# Fitting a minibinder to the helical face of FlaF

The flagellar protein FlaF from Rhodospirillales posed a problem of mixed chemistry. Its helices presented nonpolar side chains among amides and charges, so a binder had to cover greasy surface while compensating polar groups for the water they lost.

Target sequence: MSQPIQIESLKIGEQDAFGLVEAAITLDQSRGDKARLAAALEQNLQLWVAIRTLVSDATSGLPDAVKTNLTRLSDFVADTTLKKGVEISDNTITTLVNVNLQISEGLLESANRT

Starting 77-residue minibinder: VFSPRDLAFLTKMRELRRQAIEAKKNGEEEKYEDLLRQMFEVVFGGNDVFDDEEDPEEKKAEDFEILTKFFENVFLN

Modelled complex:
Amino acid sequence: MSQPIQIESLKIGEQDAFGLVEAAITLDQSRGDKARLAAALEQNLQLWVAIRTLVSDATSGLPDAVKTNLTRLSDFVADTTLKKGVEISDNTITTLVNVNLQISEGLLESANRT
Amino acid sequence: VFSPRDLAFLTKMRELRRQAIEAKKNGEEEKYEDLLRQMFEVVFGGNDVFDDEEDPEEKKAEDFEILTKFFENVFLN
Repeated sequence: MSQPIQIESLKIGEQDAFGLVEAAITLDQSRGDKARLAAALEQNLQLWVAIRTLVSDATSGLPDAVKTNLTRLSDFVADTTLKKGVEISDNTITTLVNVNLQISEGLLESANRT
Repeated sequence: VFSPRDLAFLTKMRELRRQAIEAKKNGEEEKYEDLLRQMFEVVFGGNDVFDDEEDPEEKKAEDFEILTKFFENVFLN
């Protein structure tokens, strides 16, 4: 059950950007703790599944090239998460964090354009 | 709240991005491509995410293209 998204002050993309940052912080704070890492990976995967679903909607408002990029990145996140789960390396955690942060800043940059 | 580690990565990426935008505006194509590779290394460098791939170099090239095109579509258009 999704939260109602009827707040006109929020732009499509900003909500996702904030979620990406939150998931990145959770992943970073999970280092060295497999129970926390399992939860962080699930949260991040659920977010990227939601992003993939959102960009597949023709009315999402994002450029087609950006939608394709986000879809391919969601595939990378899912593949990485599902292959190893909590056995991913510390460097792979860093990659997931950095992907989230770069996409978040890109979404915020896109939202700031008229 | 970001850890100092996350803040360091974010700061490094912001500076690399600023420099890449400037290099592209100035027509400095060799510098631009070097900066793109540095940005890719911040995200993917030194990790084992590709070690299990049947063709690691093809997967790296795909991911580099994805990040580069996202950057170009969002920050340079």

All structures and binding changes described here were computed predictions, not experimental observations. Each round made substitutions in the incumbent, the best binder so far.

## Round 1

With R to K at position 5 and I to L at position 66, predicted recognition of the target was poorer than in the incumbent. Binder R5 had formed a salt bridge with target D90, while binder I66 lay against target N69, R72 and L73. The variant could not be placed reliably, and neither substitution could be blamed alone.

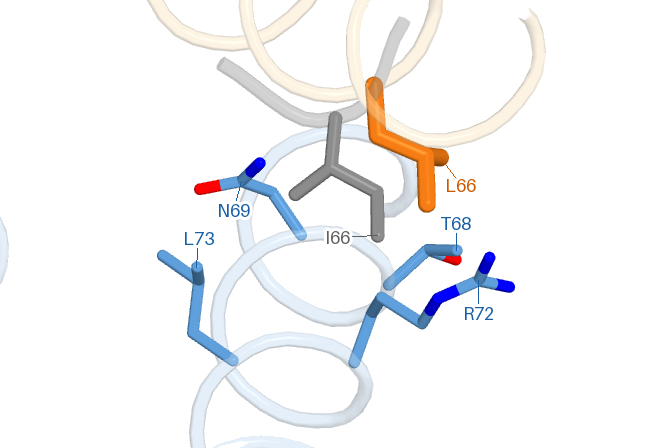
I to L at position 66, with the old side chain gray, the new one orange, and target T68, N69, R72 and L73 blue. Each close-up shows one of several predicted models, with close polar atoms joined by dashes; the discussion ignores those that don't recur across predictions.

## Round 2

R to L at position 14 made for a far worse predicted binder. Binder R14, on helix 1, had paired with target E105. No dependable complex emerged, but leucine cannot form that salt bridge, a likely cause of the loss.

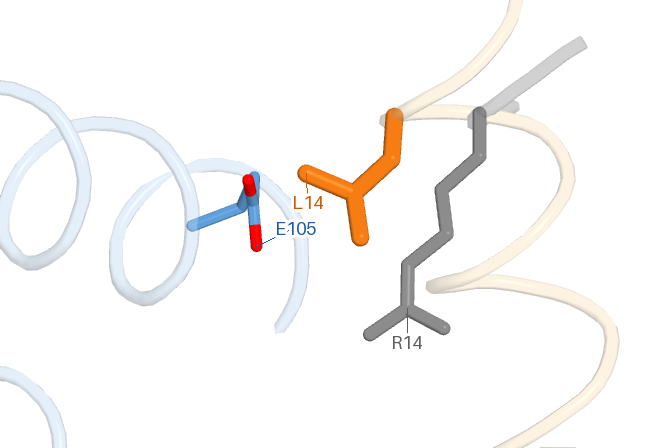
R to L at position 14, beside target E105.

## Round 3

V to S at position 43 was predicted to stabilize the complex greatly. On binder helix 2, valine had rested against target N98 and made a backbone hydrogen bond to T95. Serine instead made a backbone bond to target N98 and hydrogen-bonded to Q102, which binder R17 released. A small hydroxyl plausibly suited these amides better than a branched hydrocarbon. This variant became the incumbent.

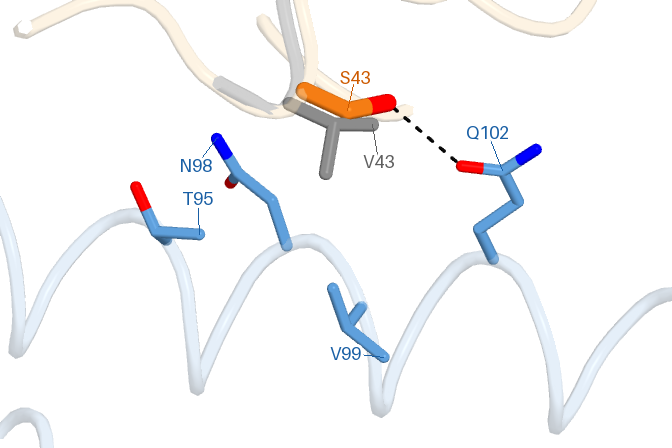
V to S at position 43, among target T95, N98, V99 and Q102.

## Round 4

V to S at position 1 would probably improve binding, according to the model. Both residues only grazed target I25, and although binder G46 regained a backbone hydrogen bond to target N91, the local contacts offered no explanation. The substitution was carried forward.

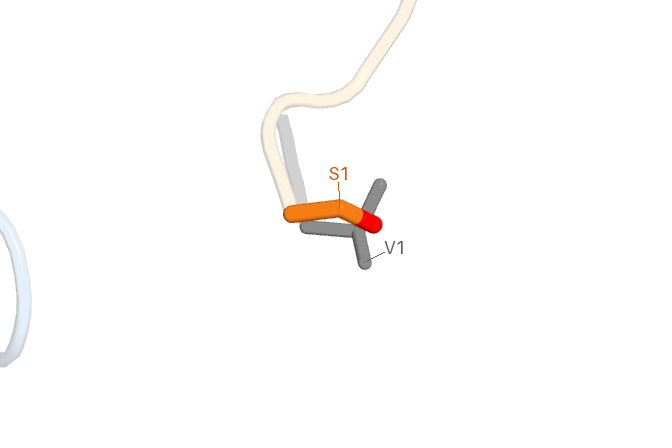
V to S at position 1, with no target residue near enough to draw.

## Round 5

With S to P at position 43, the predicted grip loosened sharply. Serine had bonded to target N98 and Q102, whereas the variant found no convincing pose. Proline lacks both a hydroxyl and a backbone NH, and may also have distorted helix 2.

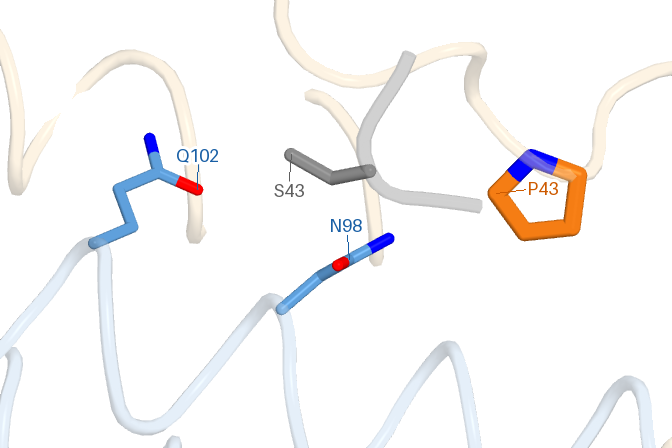
S to P at position 43, overlaid on the earlier pose near target N98 and Q102.

## Round 6

With E to Y at position 65, modelled recognition was far poorer. Binder E65, on helix 4, had formed a salt bridge with target R72. The new arrangement was uncertain, but a neutral ring presumably could not replace that attraction.

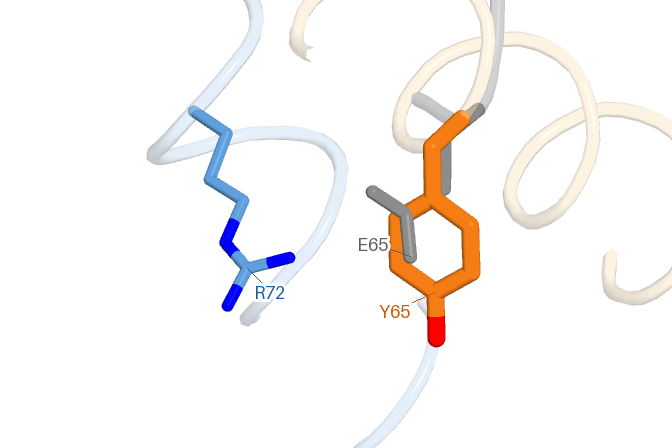
E to Y at position 65, beside target R72.

## Round 7

L to W at position 76 made for a much worse binder in the model. Leucine had only brushed target R113, and the variant had no reliable placement, so the contacts left this loss unexplained.

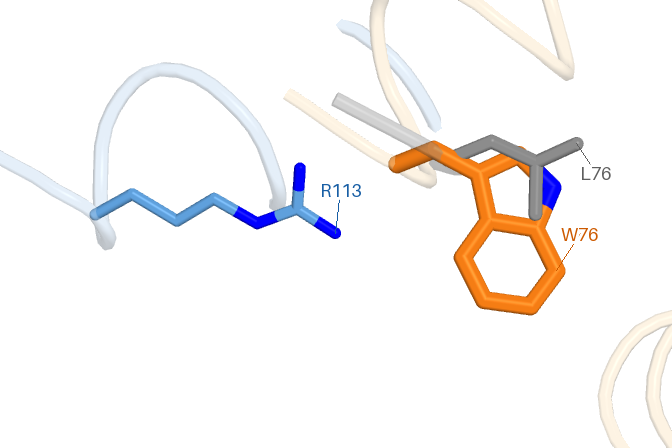
L to W at position 76, beside target R113.

## Round 8

G to H at position 46 was predicted to destabilize the complex severely. This loop glycine had made a backbone hydrogen bond to target N91, and no trustworthy pose remained. Glycine allows backbone angles that other residues resist, which the loop may have needed.

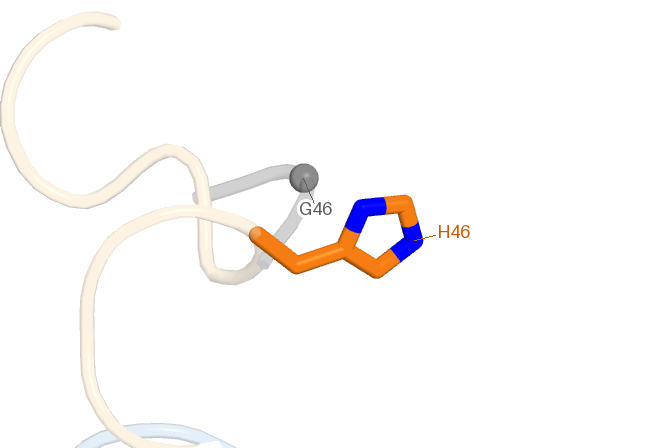
G to H at position 46, overlaid on the earlier pose with no target residue in drawing range.

## Round 9

D to L at position 63 was expected to leave binding essentially untouched. Both side chains lay against target F76, suggesting that this contact did not depend on charge. The incumbent kept D63.

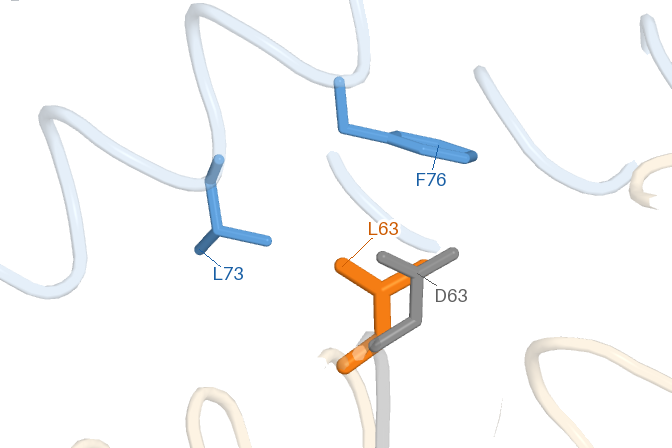
D to L at position 63, near target L73 and F76.

## Round 10

With F to N at position 9, the computed grip loosened greatly. The ring on helix 1 had covered target N98 and L101, whereas asparagine scarcely reached T94 and N98. Binder D6 and L10 also lost contacts, suggesting that the ring helped seat the helix.

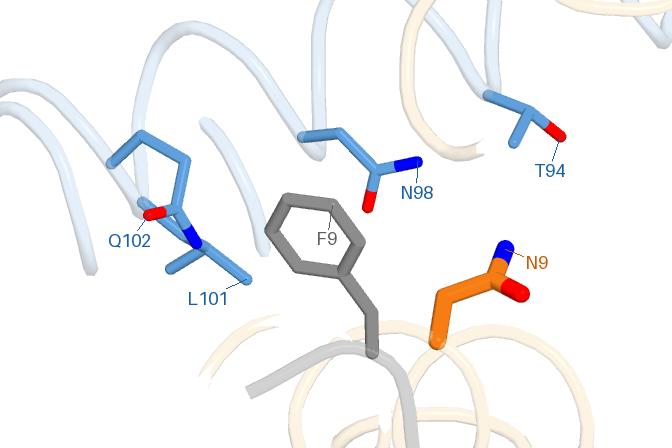
F to N at position 9, facing target T94, N98, L101 and Q102.

## Round 11

With F to Y at position 9 and D to T at position 52, predicted recognition was far poorer. The first added a hydroxyl to the ring facing target N98 and L101; the second removed the charge paired with target K84. No credible pose resulted, and either could have been responsible.

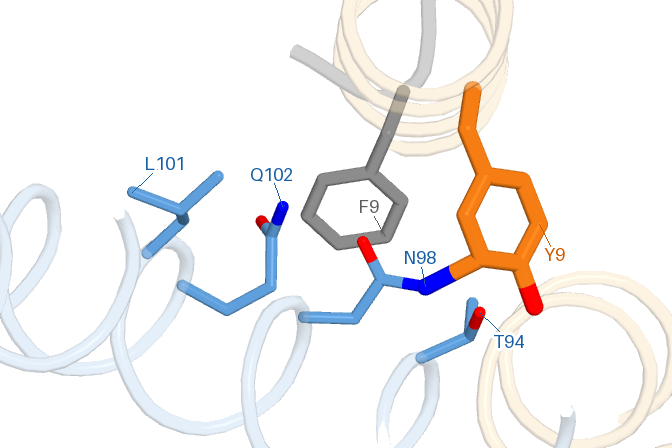
F to Y at position 9, facing target T94, N98, L101 and Q102.

## Round 12

F to Y at position 75 made for a practically unchanged predicted binder. Both rings covered target G106 and E109, and the backbone bond to target R113 persisted, so the hydroxyl apparently had room. The incumbent retained F75.

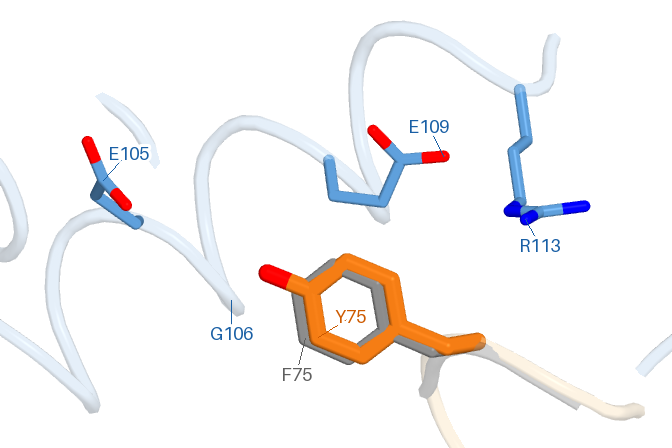
F to Y at position 75, near target E105, G106, E109 and R113.

## Round 13

R to E at position 5 strongly destabilized the modelled complex. Arginine had sat near the like-charged target R31, yet glutamate found no lasting partner, and binder D6 and L10 lost packing. Repulsion from the nearby target D28 and D90 may have outweighed any attraction to R31.

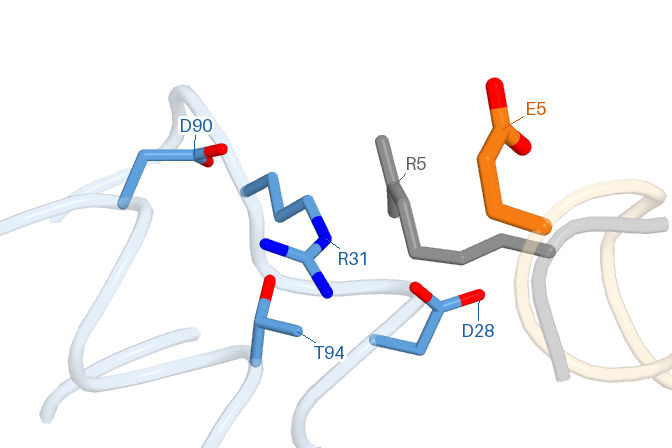
R to E at position 5, among target D28, R31, D90 and T94.

## Round 14

F to Y at position 70 was expected to compromise binding badly. Phenylalanine had nestled among target V66, N69, L70, I103 and G106. Tyrosine hydrogen-bonded to the target backbone at I103 and L107 but lost touch with V66 and L70. Those bonds probably could not repay burying a hydroxyl in a largely nonpolar pocket.

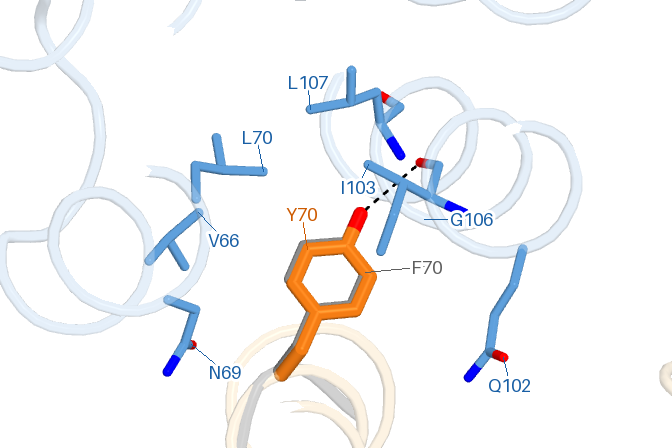
F to Y at position 70, among target V66, N69, L70, I103, G106 and L107.

## Round 15

With D to F at position 48, the predicted grip became much looser. Binder D48, on helix 3, had hydrogen-bonded to target S89 and T92. The variant's position was unresolved, but a ring unable to accept those bonds seemed a poor partner for two hydroxyls.

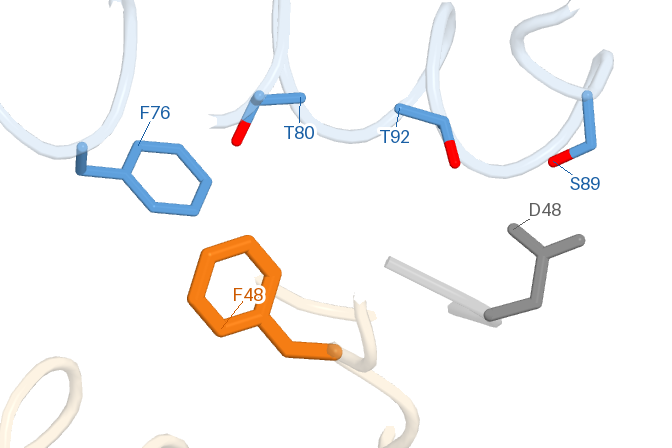
D to F at position 48, overlaid on the earlier pose near target F76, T80, S89 and T92.

## Round 16

With D to M at position 6 and K to S at position 69, predicted recognition improved over the incumbent. Binder D6 had touched target L101 while holding its negative charge near D28; methionine spread across target A24, I25, D28, V97 and L101. Binder S69 hydrogen-bonded to target N69, which lysine had hardly reached. Relieved repulsion, wider packing or the new bond could each have helped, and both substitutions were carried forward.

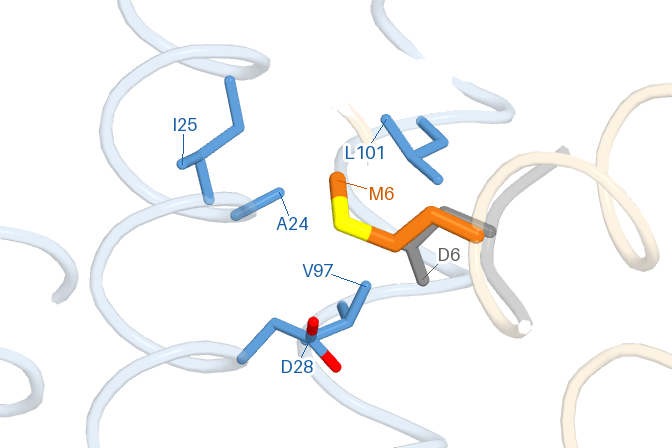
D to M at position 6, among target A24, I25, D28, V97 and L101.

## Round 17

L to M at position 10 with F to S at position 75 made for a worse predicted binder. Methionine kept contact with target L101 but lost E105. Serine preserved the backbone bond to target R113 but uncovered G106 and E109. Lost packing was a plausible cause, though the two effects could not be separated.

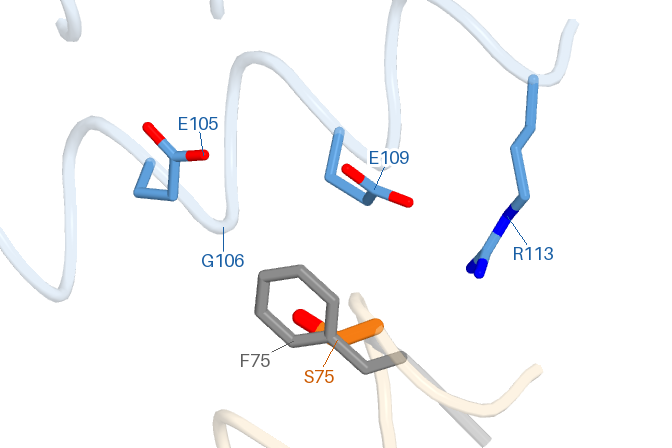
F to S at position 75, near target E105, G106, E109 and R113.

## Round 18

F to Y at position 75, now in the newer incumbent, left the modelled complex about as stable as before. Tyrosine kept the ring's contacts and added hydrogen bonds to the target backbone at E105 and G106, perhaps merely replacing bonds to water. It was not retained.

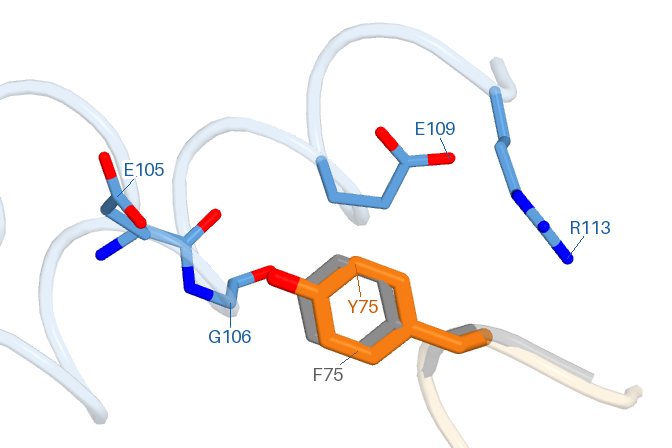
F to Y at position 75, alongside target E105, G106, E109 and R113.

## Round 19

With V to D at position 49, the predicted grip neither tightened nor loosened appreciably. Valine had touched target F76, T92 and T95. Aspartate instead formed a salt bridge with target K84 while binder D52 lost its own, and binder N47 gained contacts. The exchanges apparently balanced, and the incumbent stood.

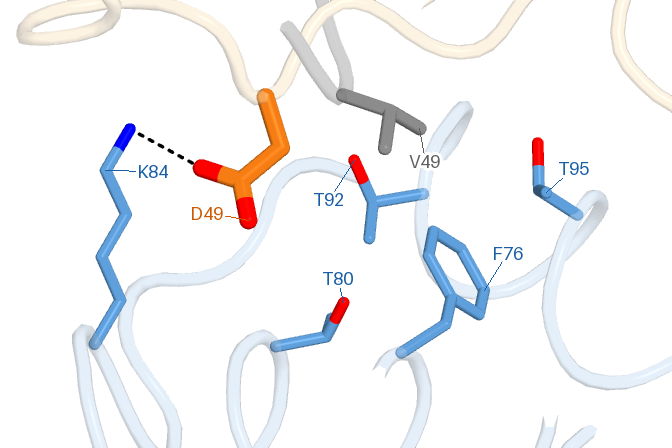
V to D at position 49, among target F76, T80, K84, T92 and T95.

## What the target wanted

The best design came from round 16 and was predicted to bind far better than the start. It carried V to S at positions 1 and 43, D to M at position 6, and K to S at position 69.

Final sequence: SFSPRMLAFLTKMRELRRQAIEAKKNGEEEKYEDLLRQMFEVSFGGNDVFDDEEDPEEKKAEDFEILTSFFENVFLN

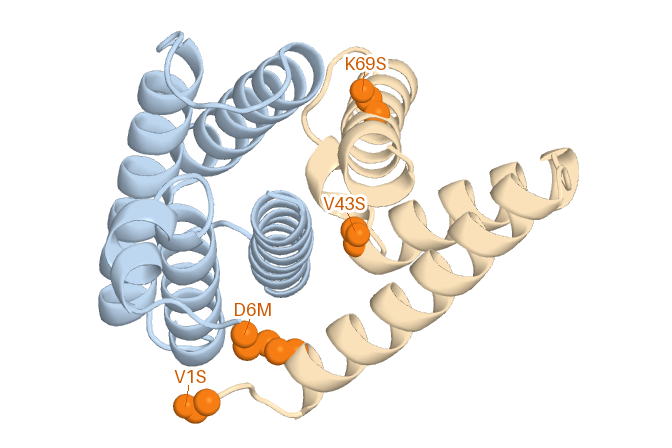
The final complex, with the target pale blue, the binder pale orange, and side chains that differ from the start as orange spheres.

The predictions favored nonpolar anchors, with binder F9 against target L101 and binder F70 in the pocket by target V66 and I103. Around these they favored matched polar groups: binder R14 with target E105, binder E65 with target R72, binder D48 with target S89, and a small hydroxyl at binder position 43 facing target Q102. Binder M6 and S69 were favored as a pair, and S1 for unclear reasons. Binder positions 49, 63 and 75 tolerated aspartate, leucine and tyrosine, respectively.

The predictions argued against an acid at binder position 5, a small polar residue at 9, proline at 43, histidine at 46, a ring hydroxyl at 70 and tryptophan at 76. They also disfavored exchanging the charges at 14, 48 and 65 for bulky neutral groups. An added hydrogen bond or salt bridge did not by itself ensure better predicted binding, and had to be weighed against the contacts it displaced.